# Substitutions in a nanobody designed against a DUF968 domain-containing protein

The target was a DUF968 domain-containing protein from Flavobacteriaceae, and the sequence used may represent a single domain. The binder was a 124-residue nanobody (VHH). All structures and binding outcomes described here were computed, and none was measured.

Target sequence: MKEKRIQSRKHLEFVCSLDCCIKDISCQGPIQAHHLLKPWIGSRGMGMRADDRNAIPLCFYHHAQLHTKYGNEERFFERYFRSPDYGRKLAASLWKKNN

Starting binder sequence: QVQLVESGGGLVQAGGSLRLSCAASERISSLNATGWFRQAPGKEREFVAAIIKLGDVTDYADSVKGRFTISRDNNKNTISLQMNSLKPEDTAVYYCAAGSGYTRVGIAEFYSHWGQGTQVTVSS

Co-folded model of the target and the binder:
């Protein structure tokens, strides 16, 4: 049986209520739910983003920085966390904590 | 000011186990990053493990992965380090630390509060 994509407005609201996962002096703007480009669970179809279990909190500044400056999610997380898979670990932990 | 007090250090045989605890003077749920560092004589202080409030995500130095486990207990208001399969190379003073950021948890300069240290000695 193929795993169903999960959509959860409640979970996204929870994620958006958290601090930016970078939480440094450069943080600015509202917290957004960033869906991981390389998900920890489920798969991405052509042209689809990962489902809501793969959301992490990023402020407007760092969310934009990920897409415009780095263009590579793993480089972004390695830059900030010593770990290219940090986002996957965080998303998994947040989903399990909220469910 | 946050005060941190380590306990649980001591002398242990190689291959043995030891559990360090760190008691905080304020609620650990308000501490954004907490971790353990260690310093052997004549060496620089080195990162051991950290746990980040956001998601309780953990990070470990490569030298301790699979052997050490960091955890938080909000009810007991402690941060713990379970150390298994201890080696003589693990001999050091172990320090508990806390900081306000979520990034760069392996860099001592980003931690603002430190305990006094507890000695761990692993005999061969």
């Amino acid at each position: 049986m193929k795993e169903k994509r999960i959509q959860s407005r409640k979970h996204l609201e929870f994620v958006c209520s958290l601090d930016c996962c970078i939480k440094d002096i450069s943080c600015q703007g509202p917290i957004q739910a960033h869906h991981l480009l390389k998900p920890w669970i489920g798969s991405r179809g052509m042209g689809m983003r990962a489902d809501d279990r793969n959301a992490i909190p990023l402020c407007f500044y760092h969310h934009a920085q990920l897409h415009t400056k780095y263009g590579n999610e793993e480089r972004f997380f390695e830059r900030y966390f010593r770990s290219p898979d940090y986002g996957r670990k965080l998303a998994a932990s947040l989903w399990k904590k909220n469910n | 000011q946050v005060q941190l007090v380590e306990s649980g250090g001591g002398l242990v045989q190689a291959g043995g186990s030891l559990r360090l605890s760190c008691a905080a003077s304020e609620r650990i749920s308000s501490l954004n990053a907490t971790g353990w560092f260690r310093q052997a004589p004549g060496k620089e202080r080195e990162f051991v493990a950290a746990i980040i409030k956001l998601g309780d995500v953990t990070d470990y130095a490569d030298s301790v992965k699979g052997r050490f486990t960091i955890s938080r207990d909000n009810n007991k208001n402690t941060i713990s380090l379970q150390m298994n399969s201890l080696k003589p190379e693990d001999t050091a003073v172990y320090y508990c630390a806390a900081g306000s950021g979520y990034t760069r948890v392996g860099i001592a300069e980003f931690y603002s509060h430190w305990g006094q240290g507890t000695q761990v000695t692993v005999s061969s």

Residues are numbered sequentially along each chain, not by an antibody scheme. The site combined a target loop, L18 to K23, with helical residues from R79 to L90. In the binder's CDR2, I52 lay against target Y86, L54 against L18, C21 and L90, and V57 against Y86, K89 and L90. In CDR3, Y102 hydrogen-bonded to target D19 and also touched C21 and K23, while T103 sat among I22, Y80 and F81. Binder R104 formed a backbone hydrogen bond with target Y80 and lay close to R79.

Each candidate was built from the running best, initially the starting design, and compared with it.

## T103W

Given T103W, predicted binding dropped sharply. The CDR3 threonine had fitted against target I22, Y80 and F81, whereas the tryptophan candidate could not be placed with confidence. The indole ring was probably too large for a space that suited a small, branched side chain. T103 was retained.

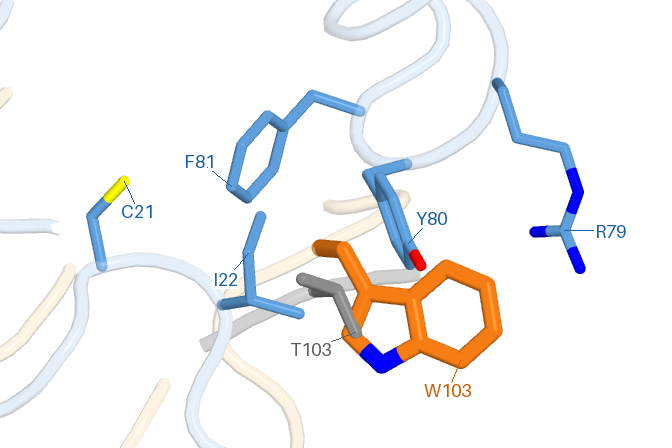
T103W is shown near target C21, I22, R79, Y80 and F81, with the old side chain in gray, the new one in orange and target residues in blue. The close-ups each come from a single predicted structure, whose polar contacts are dashed; some don't hold up in repeat predictions, and the text doesn't count them.

## V105P

As a result of V105P, predicted affinity was essentially unchanged. The CDR3 valine had made no steady target contact, while proline reached target F81. Binder Y102 gained contact with target D24, and R104 formed a salt bridge with it, but Y102 lost D19, hydrogen bond included, and T103 lost I22. These gains and losses may have cancelled, and the substitution was not adopted at this point.

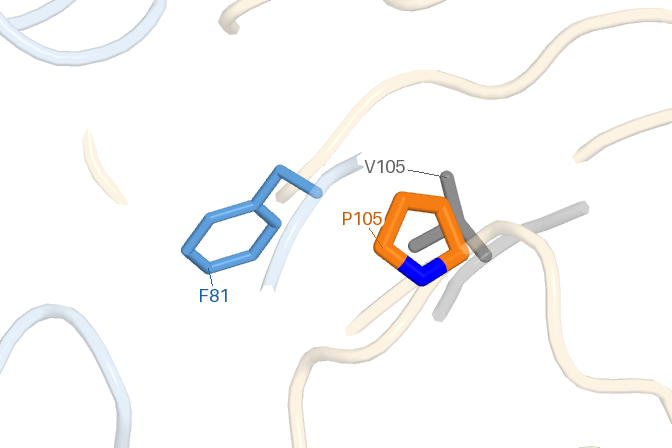
V105P is shown beside target F81.

## R104L+F110R

For R104L+F110R, the direction of predicted binding was upward. In CDR3, R104 had held a positive charge near target R79, and leucine instead rested against target R82. Binder position 110 made no steady contact with either side chain, and L54 gained contact with target P57. Relief of charge repulsion was a plausible cause, although neither substitution was tested alone. The pair became the running best.

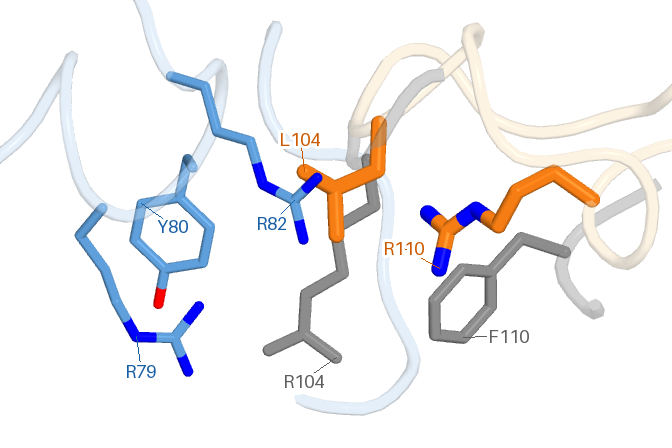
R104L+F110R is shown with target R79, Y80 and R82.

## V105P on the R104L+F110R background

When V105P was tried on this background, modelled binding rose. Neither valine nor proline held a steady target contact here, so contacts did not explain the gain. Proline restricts the backbone and may have stabilized a CDR3 shape that was useful only alongside the preceding substitutions. P105 was carried forward.

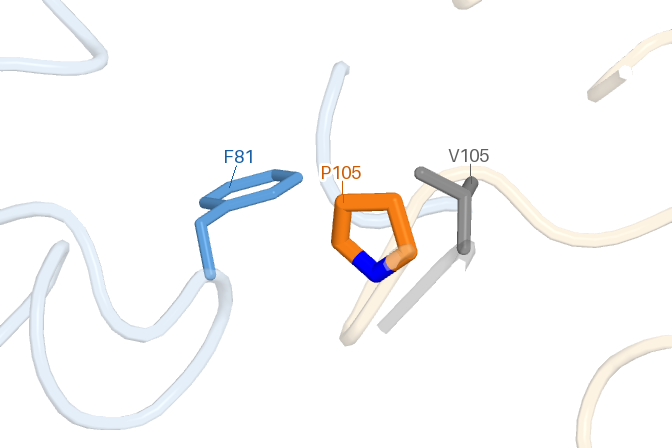
V105P is shown near target F81.

## Y102F+L104V

Predicted binding strength for Y102F+L104V was lower than for the running best. Without the tyrosine hydroxyl, binder position 102 lost its hydrogen bond to target D19 and moved from C21 and K23 to I22, D24, Y80 and F81. Valine at 104 touched target F81 but lacked leucine's contact with R82 and backbone hydrogen bond with Y80. Binder T103 also lost I22, Y80 and F81. CDR3 appeared to have shifted, though neither substitution could be singled out. Both were discarded.

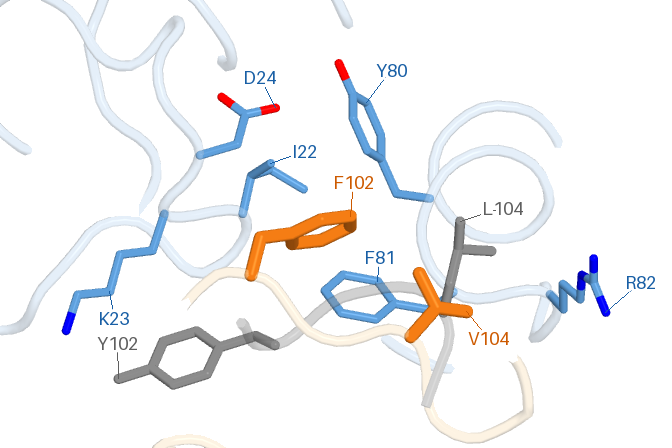
Y102F+L104V is shown with target I22, K23, D24, Y80, F81 and R82, with the old binder laid onto the new pose.

## G101Y

Predicted binding stayed level with G101Y. This CDR3 position made no steady target contact as glycine or tyrosine, although binder V57 lost its contact with target K89. The added ring apparently found no partner, and G101 was kept.

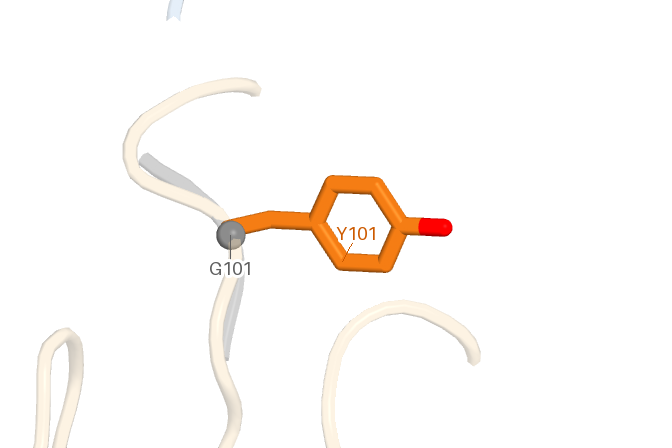
G101Y is shown with no target residue close enough to be drawn.

## N32L

N32L increased the computed affinity. The CDR1 asparagine had only grazed target K23, whereas leucine settled against it. Lysine has a hydrocarbon stretch beneath its charged tip, which may have suited a nonpolar neighbor better than an amide. L32 joined the running best.

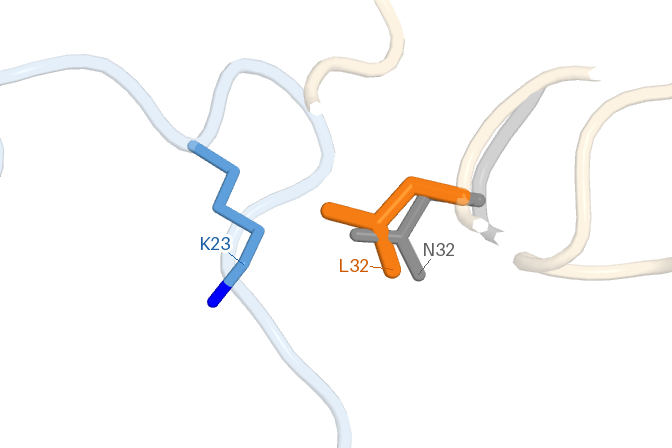
N32L is shown beside target K23.

## G101Y on the N32L background

With G101Y added to the new running best, predicted binding moved in neither direction. As before, neither side chain engaged the target steadily, suggesting that this position tolerated bulk without benefiting from it. Glycine remained.

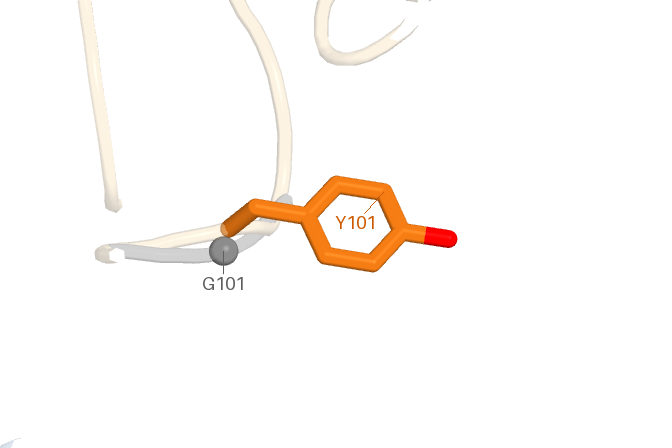
G101Y is shown on the N32L background, with no target residue near enough to be drawn.

## T103A

T103A was tried, and modelled binding fell steeply. Threonine had nestled against target I22, Y80 and F81, which alanine only brushed. Together with the tryptophan result, this suggested a closely fitted space that penalized both underfilling and overfilling. T103 was kept.

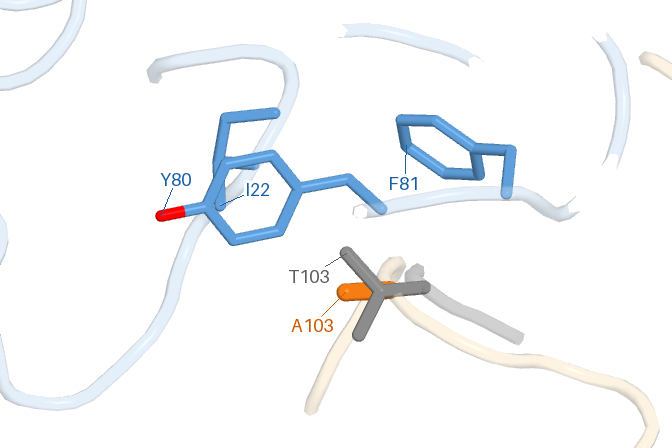
T103A is shown among target I22, Y80 and F81.

## L104A

The L104A candidate was predicted to bind more weakly than the running best. Alanine preserved the backbone hydrogen bond with target Y80 but lost leucine's contacts with Y80, F81 and R82. Leucine therefore seemed to do more than avoid a positive charge, probably by covering the aromatic rings and the hydrocarbon part of the arginine. It was retained.

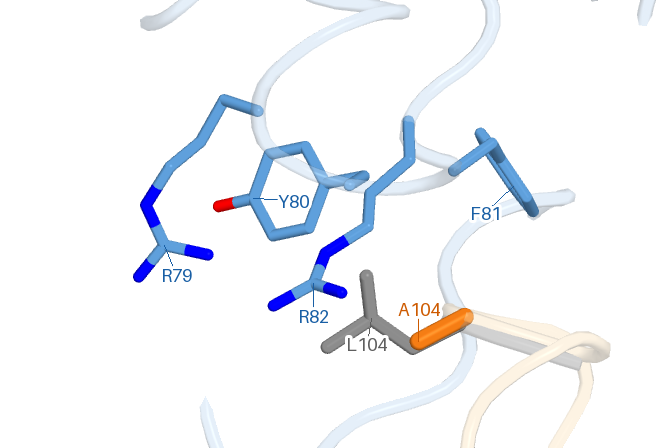
L104A is shown with target R79, Y80, F81 and R82.

## V57T

Given V57T, predicted binding dropped markedly. The CDR2 valine had lain against target Y86, K89 and L90, and no reliable pose emerged with threonine. The two side chains are nearly the same shape, so the likely cost was a hydroxyl replacing a methyl in a largely nonpolar patch. V57 stayed.

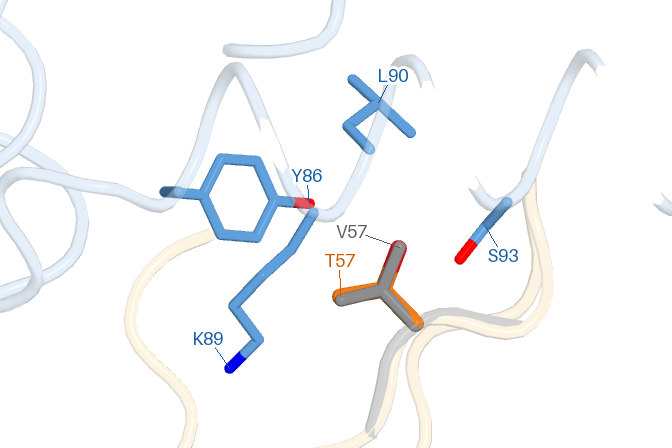
V57T is shown with target Y86, K89, L90 and S93, with the variant laid onto the earlier design's pose.

## T58W

As a result of T58W, predicted affinity decreased. This CDR2 position kept its backbone hydrogen bond to target K89, and binder I52 gained contacts with target F81 and Y86. The contacts thus did not account for the decline, and T58 was kept.

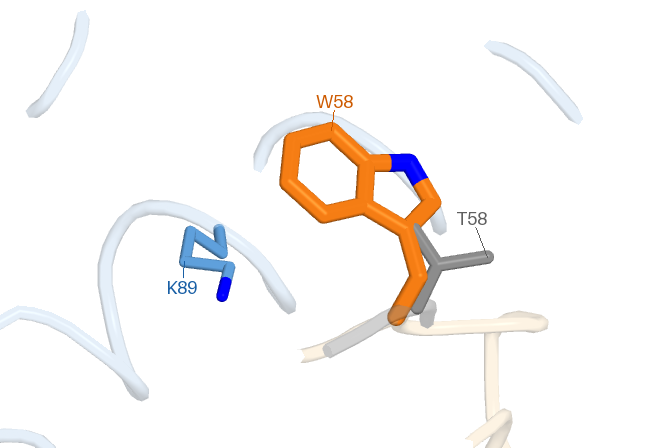
T58W is shown beside target K89.

## D56Q

For D56Q, predicted binding went steeply downward. The CDR2 aspartate had formed a salt bridge with target K97, and the glutamine candidate had no dependable placement. Glutamine is longer and neutral, so it can hydrogen-bond but cannot pair charges with lysine. This suggested that the salt bridge helped anchor the loop, and D56 was retained.

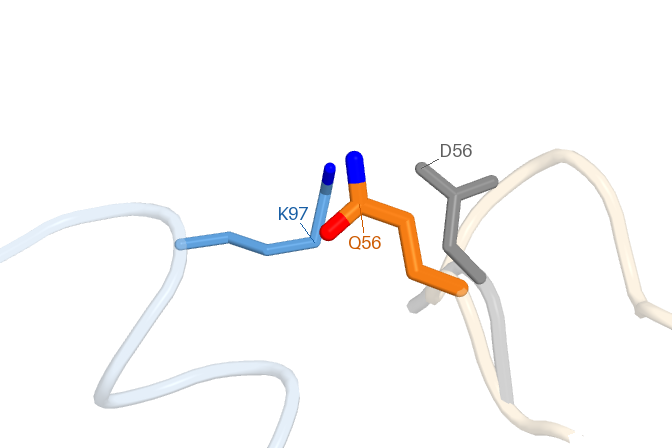
D56Q is shown near target K97, with the variant laid onto the earlier design's pose.

## V57A

When V57A was tried, modelled binding fell by a wide margin, and the pose became uncertain. Alanine is nonpolar but lacks the branches with which valine had reached target Y86, K89 and L90. The patch appeared to need sufficient volume as well as nonpolar character. The substitution was rejected.

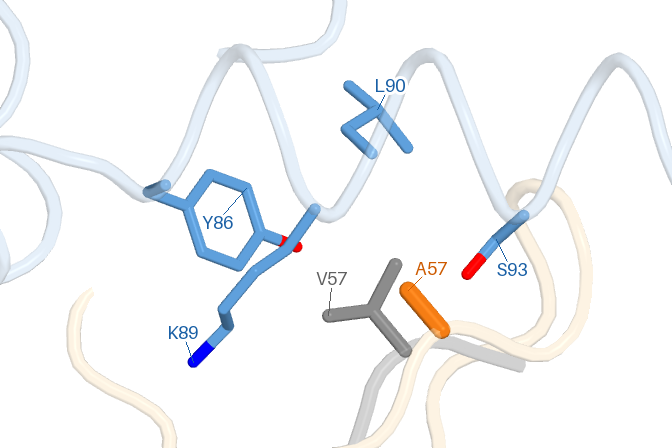
V57A is shown with target Y86, K89, L90 and S93.

## V57D

Predicted binding strength for V57D was far below that of the running best. Aspartate might in principle have paired with target K89, but no convincing complex was obtained. Placing a charge against target Y86 and L90 probably cost more than such a pairing could return, consistent with the threonine result. Valine remained.

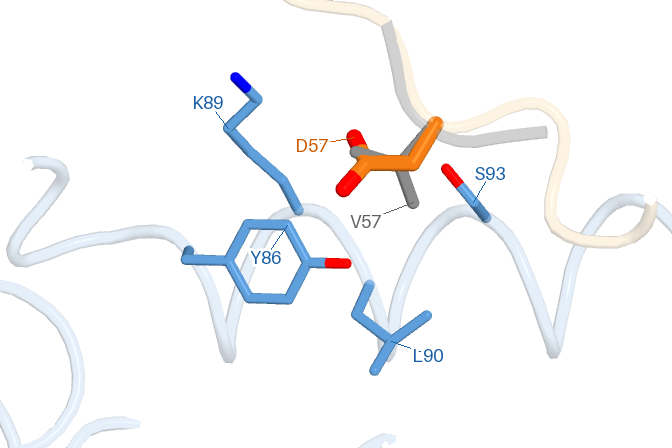
V57D is shown with target Y86, K89, L90 and S93, with the variant laid onto the earlier design's pose.

## L32N+T103A

Given L32N+T103A, predicted binding dropped greatly. Asparagine at binder position 32 still lay against target K23, so that contact alone did not explain leucine's earlier advantage. Alanine at 103 kept target Y80 and formed a backbone hydrogen bond with I22, but lost F81. Binder G55 gained a backbone hydrogen bond to target S93 and Y102 reached F81, while T58 lost its bond to K89 and L104 lost R82. T103A alone had already caused a large predicted loss, so the share due to L32N was unclear. Neither was adopted.

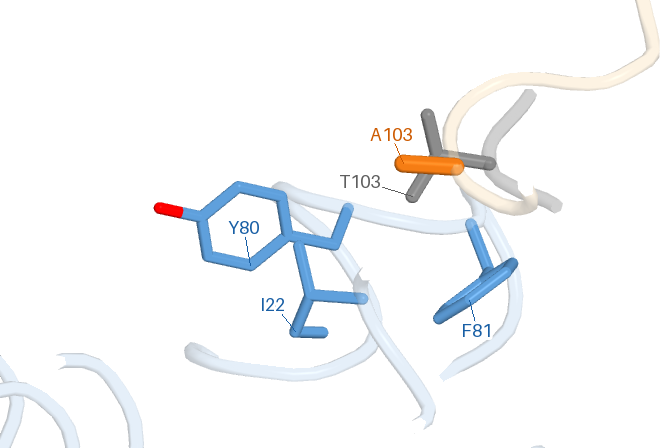
The T103A substitution of this pair is shown with target I22, Y80 and F81.

## L54Y

L54Y greatly reduced the computed affinity. The CDR2 leucine had sat among target L18, C21 and L90, and the tyrosine candidate found no well-defined position on the target. A longer, rigid ring with a polar tip probably fitted this nonpolar recess poorly. L54 was kept.

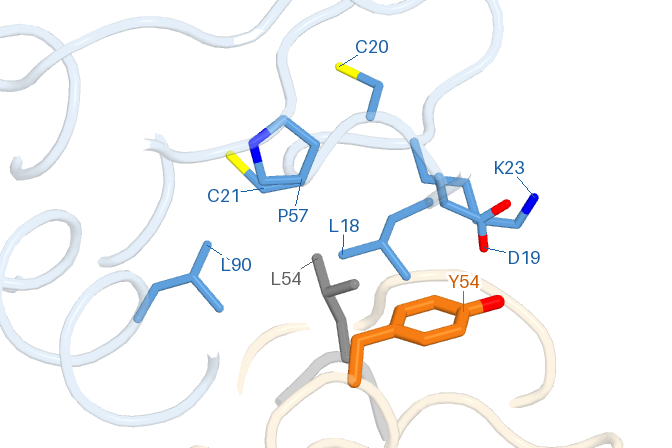
L54Y is shown with target L18, D19, C20, C21, K23, P57 and L90, with the variant laid onto the earlier design's pose.

## Final design

The best design overall carried N32L+R104L+V105P+F110R. It was predicted to bind far better than the starting design, although confidence in its modelled interface was only moderate.

Final binder sequence: QVQLVESGGGLVQAGGSLRLSCAASERISSLLATGWFRQAPGKEREFVAAIIKLGDVTDYADSVKGRFTISRDNNKNTISLQMNSLKPEDTAVYYCAAGSGYTLPGIAERYSHWGQGTQVTVSS

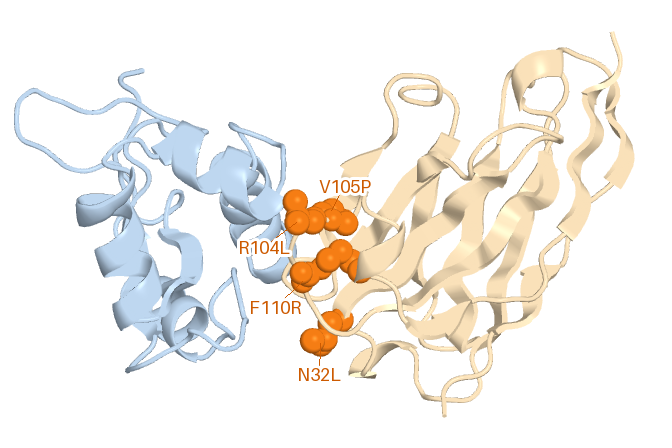
The final complex is shown with the target in pale blue, the binder in pale orange and the side chains that differ from the start as orange spheres.

## What the predictions favored at this site

The predictions favored closely fitted aliphatic side chains in CDR2: leucine at binder position 54 against target L18, C21 and L90, and valine at 57 against Y86, K89 and L90. Beside them, they favored an acidic residue at 56 opposite target K97. Threonine was preferred to tryptophan at 58, where the backbone bonded to target K89.

In CDR3, they favored threonine at 103 among target I22, Y80 and F81, and leucine at 104 across Y80, F81 and R82, with binder I107 also touching R82. Tyrosine at 102 supplied a hydrogen bond to target D19, though its value was not isolated. In CDR1, leucine at 32 was preferred beside target K23. Away from steady contact, proline at 105 helped only after R104L+F110R, the contribution of R110 was unresolved, and tyrosine at 101 offered nothing.

The changes to avoid, according to the predictions, were large aromatic rings at 54, 58 or 103, shrinking 57, 103 or 104 to alanine, polarity or charge at 57, and loss of the charge at 56. More tentatively, they also disfavored a positive charge at 104, close to target R79.